The starting design is a 76-residue minibinder of four helices, which sits against a largely helical face of an SCP2 domain-containing protein from Myxococcia. All structures and effects described here come from computation, and none has been measured in an experiment.

Target sequence: MKSVAEFFEKFEKRAAENTDAATAPNAVYQFNITGDGGGEWNLDLKKGKTSEFVSTGTHGSPGATITVSAEDWLGMINGSLNPMQAFMSGKIKIEGDMTLAMSLQQVMNLAQD

Starting design: SEKERDEEIFKEFKKLAAVLSIFGGPISDLLEVYDFYIPMFSGEMAKKKDKLKEFAEALGDRDEEKAKKLFKEIEN

The binder's first helix supplies most of the contact. Its V19, I22 and F23 lie against a hydrophobic surface that includes target W73, P83, F87, I94 and L104. The second helix passes target N82 and M84, while the third and fourth meet the helical stretch around target M102 and Q106.

The first candidate combines A18M in the first helix with G24V in the following loop. Binder A18 lightly touches target I94, M98, A101 and M102, and G24 just reaches target P83. The modelled interaction gets weaker, and the pair is dropped. The variant has no reliable placement on the target. A larger side chain may crowd position 18, or valine may restrict the loop, but the two effects cannot be separated.

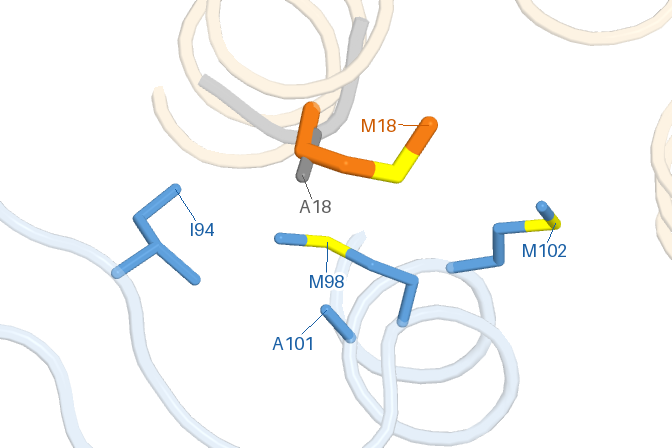
A18M is shown with the old side chain in gray, the new one in orange, and target I94, M98, A101 and M102 in blue. Each close-up shows one of several predicted models, with close polar atoms joined by dashes; some don't hold up in repeat predictions, and the text doesn't count them.

E32A shortens a second-helix glutamate that grazes target M84. The replacement is predicted to be tolerated, with no gain, and is not kept. Alanine makes the same marginal contact, suggesting that the acidic group contributes little here.

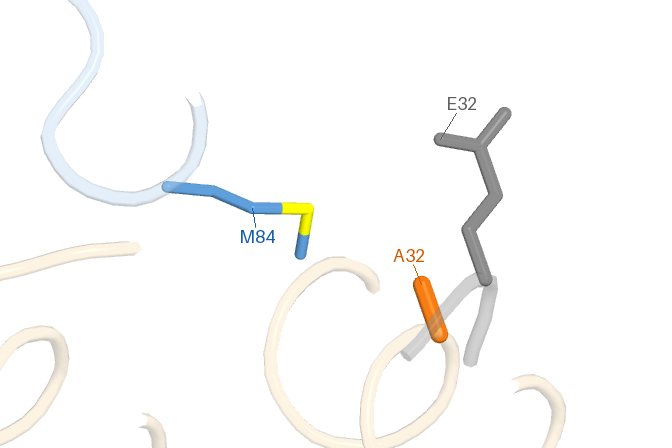
E32A is shown beside target M84.

I22Y puts an aromatic ring in the first helix, where isoleucine rests against target A101, L104 and M108. It is predicted to be damaging, and isoleucine stays. No dependable pose emerges, though tyrosine is plausibly too bulky, or too polar at its tip, for this aliphatic patch.

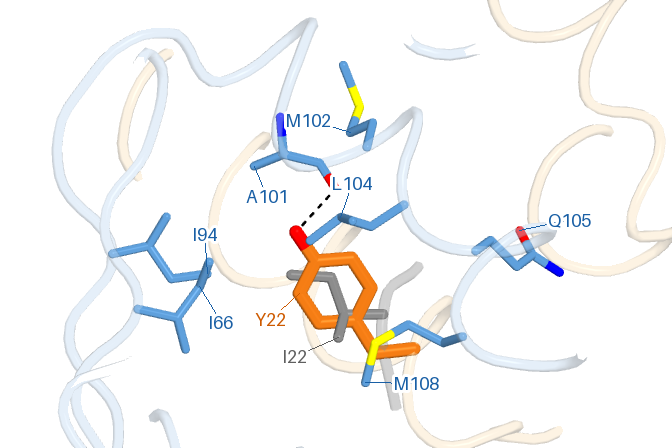
I22Y is shown among target residues including I66, A101, L104 and M108.

Another candidate pairs I22H, at that same patch, with K68L, which replaces a fourth-helix lysine hydrogen-bonded to target S103. The modelled interaction gets much weaker, and neither replacement is kept. The binder cannot be placed with confidence. Burying a polar ring and removing a hydrogen-bond donor could both contribute.

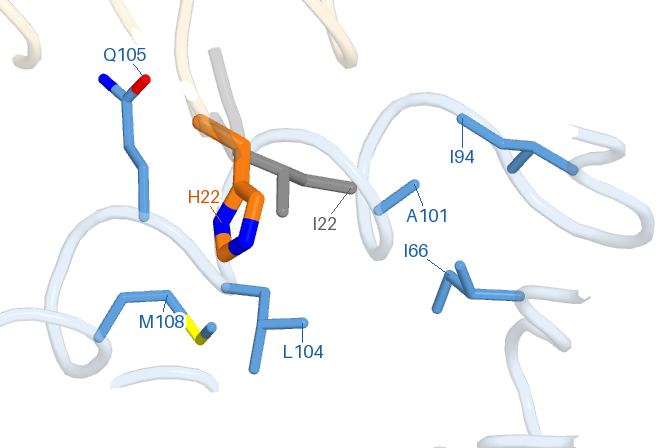
I22H is shown with target I66, I94, A101, L104, Q105 and M108.

In the first helix, E12W replaces a glutamate that only brushes target F87. The modelled interaction is essentially unchanged, so the starting design remains the best so far. Tryptophan packs against target F87, binder I22 and F23 reach target I66 and I92 respectively, and binder E64 gains a hydrogen bond to target S103. The contacts do not explain why these additions bring no benefit.

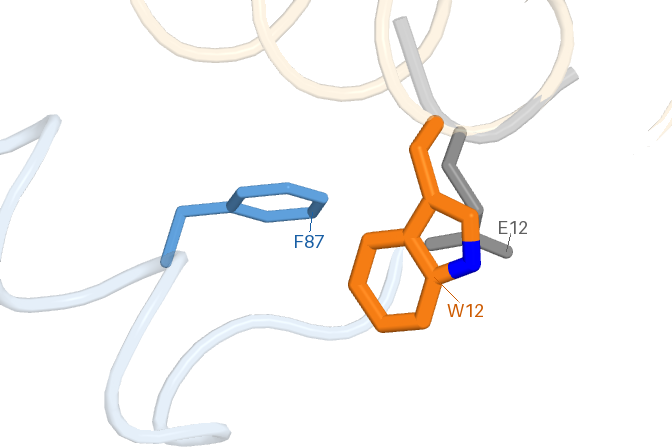
E12W is shown next to target F87.

V33E and Y37E introduce acidic side chains along the second helix, where valine lies against target M84 and tyrosine skims target M88. Together they are predicted to be damaging and are set aside. The pose is uncertain, but charges facing these nonpolar methionines would probably give up favorable contact with water and find no partner in return.

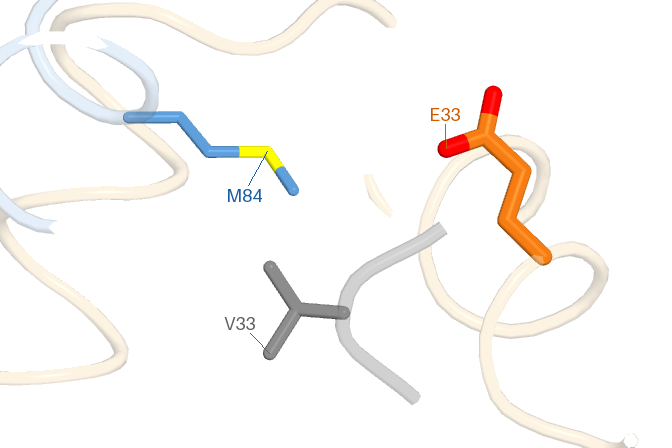
V33E is shown near target M84, with the variant superimposed on the earlier design's pose.

The next candidate carries D29W and F55W. In the second helix, D29 hydrogen-bonds to target N82 and touches target M84, while F55 in the third rests on target M102. The pair is predicted to be tolerated but offers no advantage and is not retained. Binder W29 lies against target N82 and P83, and W55 keeps the contact with target M102. The new packing may simply offset what the aspartate provided.

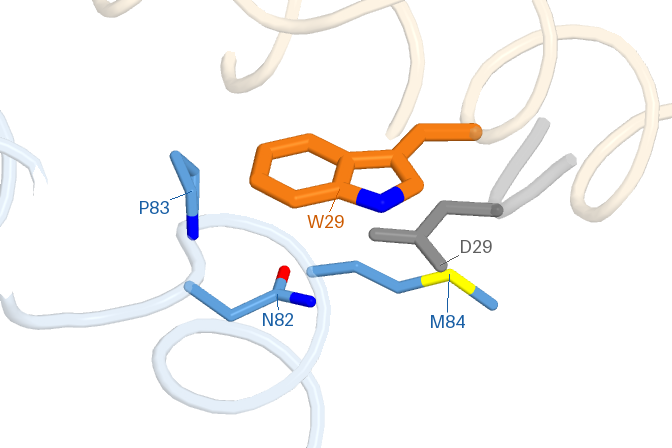
D29W is shown with target N82, P83 and M84.

R62K exchanges one basic residue for another in a binder loop that lightly touches target Q105. The modelled interaction stays about the same, and arginine is kept. Lysine grazes target Q105 and N109, while binder K15 loses its contact with target M98. A conservative replacement at the rim probably has little to alter.

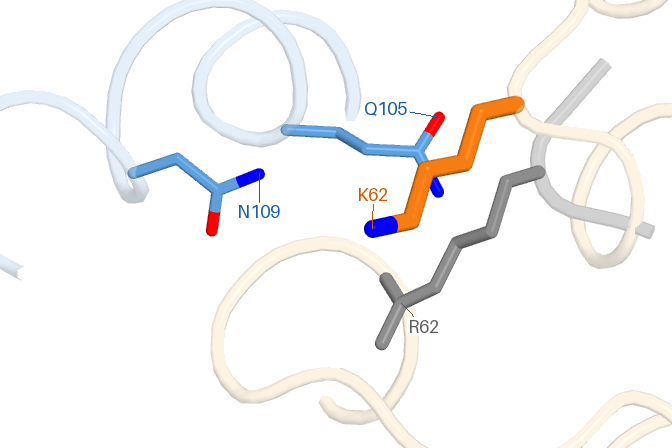
R62K is shown beside target Q105 and N109.

F23M and E64Q change separate parts of the interface. Binder F23 sits among target W73, M76, I77 and P83, and E64 in the fourth helix leans on target Q106. The modelled interaction gets stronger, making this the best design so far. Methionine keeps the same hydrophobic partners, while Q64 retains its contact and adds hydrogen bonds to target Q105 and the backbone of target M102. The backbone of binder L59 also bonds to target Q105, although binder D29 loses its bond to target N82. The new polar network is a plausible cause, but a better fit of the flexible methionine could also matter, and neither replacement is tested alone.

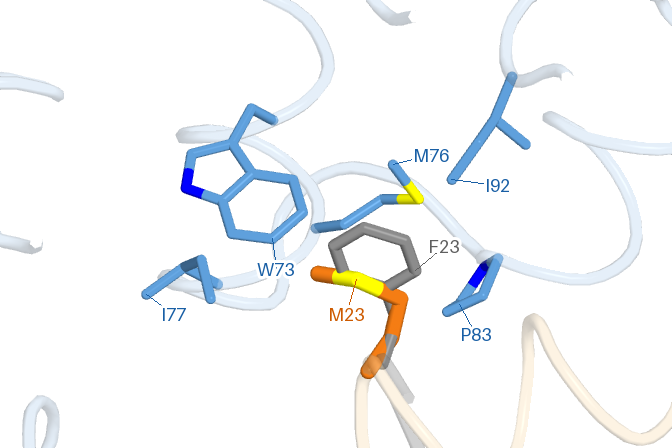
F23M is shown among target W73, M76, I77, P83 and I92.

On this new background, F36L and Y37V shrink neighboring aromatic residues in the second helix. F36 lies against target M84 and M88, and Y37 brushes target F87 and M88. The replacements are predicted to be tolerated, without improvement, and are not carried forward. Neither smaller residue holds a lasting contact, but binder D29 now meets target M84 and binder F71 meets target T99, which may compensate.

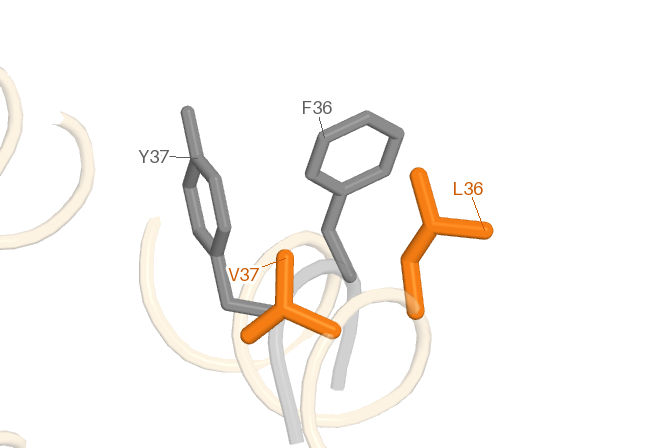
F36L and Y37V are shown with the old binder superimposed on the new pose and no target residue near enough to be drawn.

G24Q adds a side chain to the loop after the first helix, where glycine has no consistent target contact in the best design so far. The modelled interaction gets much stronger, and the replacement is adopted. Glutamine hydrogen-bonds to the backbone of target Q105 and lies against target M108. Binder A18 also settles on target M102, and binder I22 on target W73. The long side chain and its amide tip appear to anchor the loop in a way that the short, nonpolar valine tried earlier alongside A18M could not.

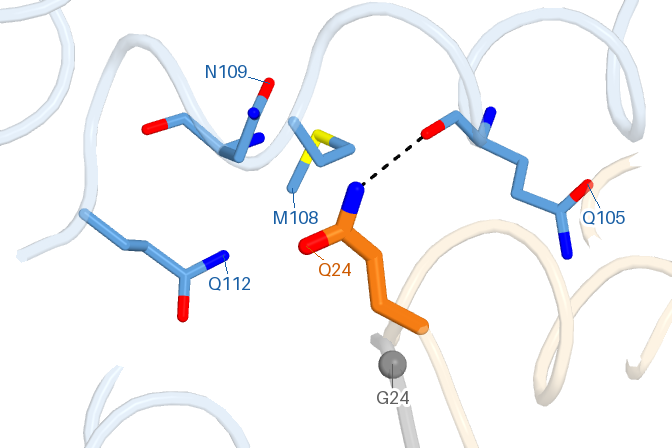
G24Q is shown with target Q105, M108, N109 and Q112.

L59T alters a third-helix leucine whose side chain rests on target M102 and whose backbone bonds to target Q105. It is predicted to be severely damaging, so leucine stays. Threonine makes no stable contact, and binder A18, S21 and I22 lose their packing against target M102, Q105 and W73 respectively, although binder K68 gains a bond to target S103. Leucine's nonpolar bulk probably helps seat the first helix as well as covering the methionine.

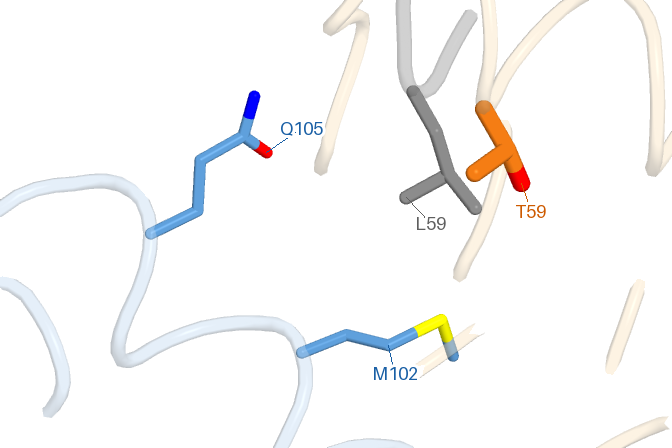
L59T is shown near target M102 and Q105.

In the fourth helix, F71L replaces a phenylalanine that by now only skims target T99. The change is predicted to be advantageous and joins the best design so far. Leucine touches the same residue just as lightly, so the contacts do not account for the gain.

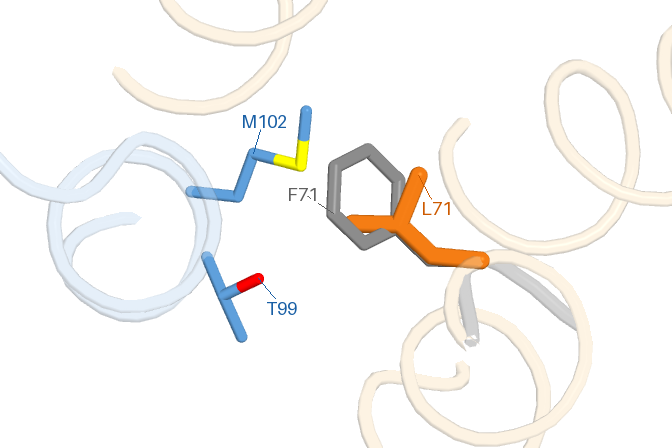
F71L is shown beside target T99 and M102.

V19E places a carboxylate in the first helix, where valine nestles among target P83, F87, I92 and I94. The modelled interaction gets weaker, and valine is retained. Glutamate keeps these partners except for target F87, and binder I22 loses target W73. Binder S21 gains hydrogen bonds to target Q105 and the backbone of target M102, but these apparently do not repay the cost of a charge in hydrophobic surroundings.

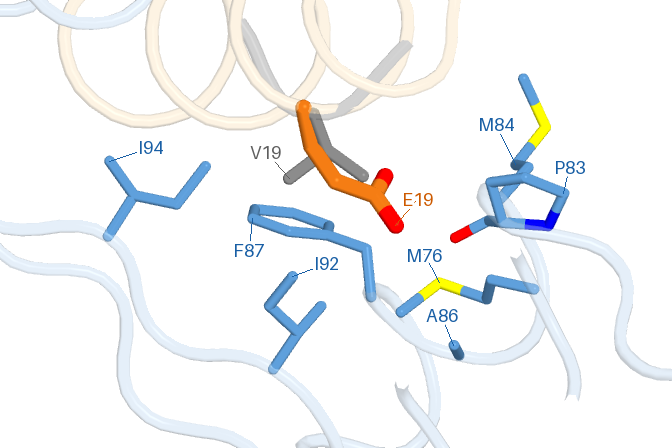
V19E is shown among target residues including P83, F87, I92 and I94.

L30F and V33A enlarge one second-helix residue and trim another. L30 has no persistent contact with the target, and V33 just reaches target M84. This combination is predicted to be advantageous, and both replacements are carried forward. F30 grazes target Q105, and A33 stays in light contact with target M84. Elsewhere, binder A18, I22 and Y37 gain packing against target A101, I66 and M88 respectively, while binder L20 loses target P83 and I22 loses target A101. The pattern suggests a small reseating of the helices, which cannot be assigned to either replacement alone.

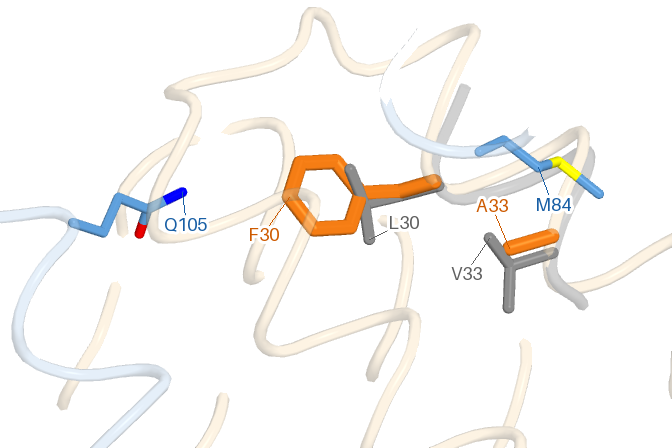
V33A and L30F are shown with target M84 and Q105.

R62E reverses the charge of the binder loop residue that now lies against target Q105. The modelled interaction holds roughly steady, and the replacement is not taken up. Glutamate makes the same contact. Together with the lysine variant, this suggests that the sign of the charge matters little here.

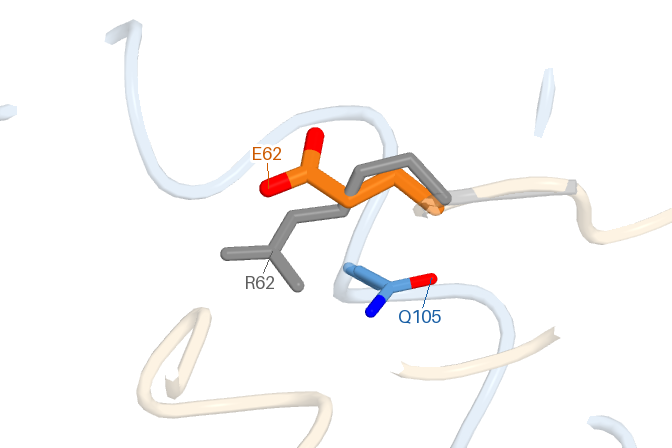
R62E is shown next to target Q105.

I22R brings a long, basic side chain to the position where isoleucine now contacts target I66, W73, L104 and M108. The modelled interaction becomes far weaker, and the candidate is discarded. No trustworthy pose is obtained. As with tyrosine, the likely problem is a larger, more polar group in a site suited to compact hydrocarbon.

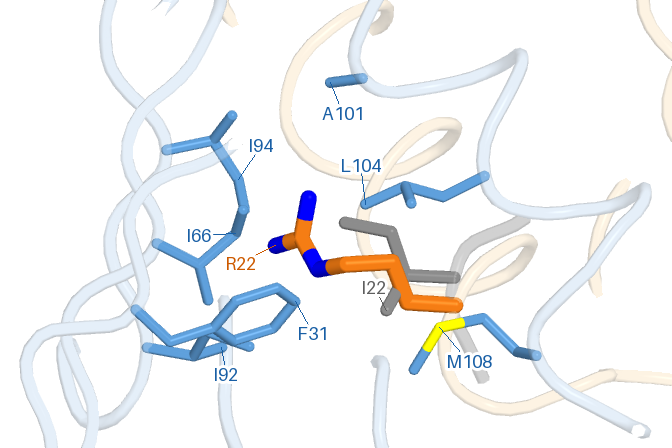
I22R is overlaid on the earlier design's pose, among target residues including I66, I94, L104 and M108.

E12Q removes the charge from the first-helix glutamate at the edge of target F87. It is predicted to be tolerated, leaving the best design so far as it is. Glutamine makes equally faint contact, and the similar result with tryptophan suggests that this position has little influence.

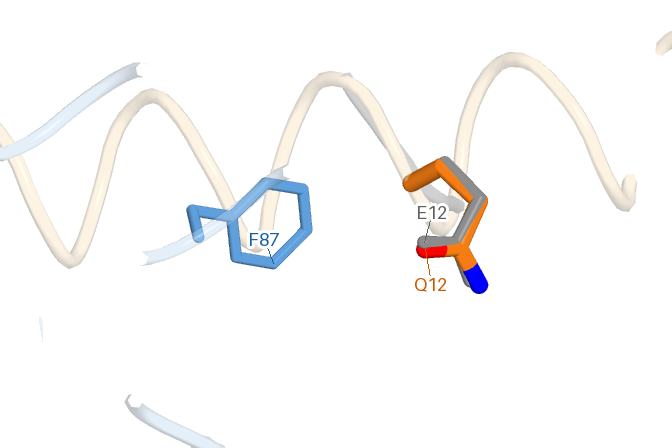
E12Q is shown beside target F87.

L16N and I22P both fall in the first helix, where L16 covers target M84 and F87, and I22 sits against target I66, W73, L104 and M108. The pair is predicted to be highly damaging and is rejected. The binder's position is unresolved. Asparagine would put a polar group on a nonpolar patch, and proline could distort the helix while filling less of the site, but their separate effects are unknown.

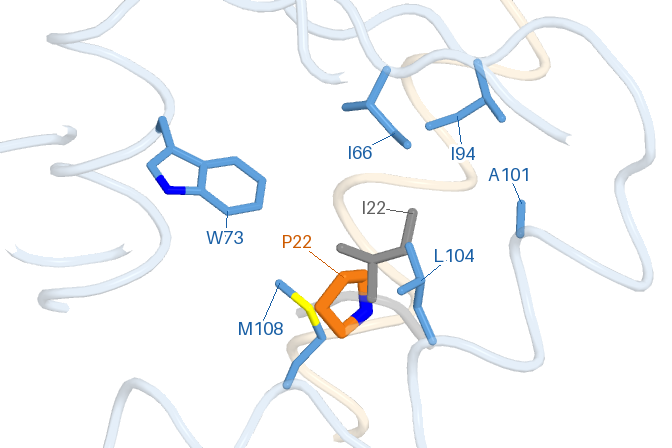
I22P is overlaid on the earlier design's pose, with target I66, W73, I94, A101, L104 and M108.

The best design overall carries F23M, G24Q, L30F, V33A, E64Q and F71L. Its modelled interaction is much stronger than that of the starting design, and its interface is predicted with confidence.

Final design: SEKERDEEIFKEFKKLAAVLSIMQGPISDFLEAYDFYIPMFSGEMAKKKDKLKEFAEALGDRDQEKAKKLLKEIEN

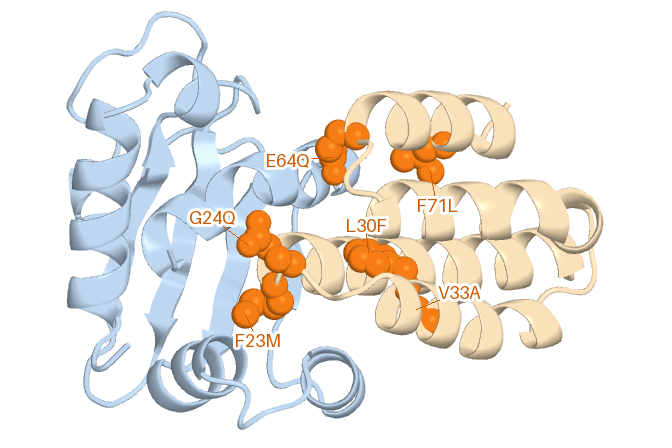
The final complex is shown with the target in pale blue, the binder in pale orange, and the side chains that differ from the start as orange spheres.

Against this target, the predictions favor a helix that presents moderately sized nonpolar side chains to the hydrophobic surface. Binder V19 meets target P83, F87, I92 and I94, I22 meets target I66, W73, L104 and M108, and M23 meets target W73, M76, I77 and P83. On either side, binder L16 covers target M84 and F87, and L59 covers target M102. Beside this core, the predictions favor neutral amides that can hydrogen-bond to the target helix around Q105, most clearly glutamine at binder position 24 and, in combination with M23, glutamine at 64. Leucine at binder position 71 and the pairing of F30 with A33 are also favored, for less evident reasons.

The predictions argue against charge at binder positions 19 and 22, a bulky polar ring at 22, and a short polar residue at 59. On the evidence of paired replacements only, they also disfavor acidic residues at 33 and 37, methionine at 18 with valine at 24, and asparagine at 16 with proline at 22. Binder positions 12, 32 and 62 accept the replacements tried without predicted gain, and extra contact at the rim does not by itself make the modelled interaction stronger.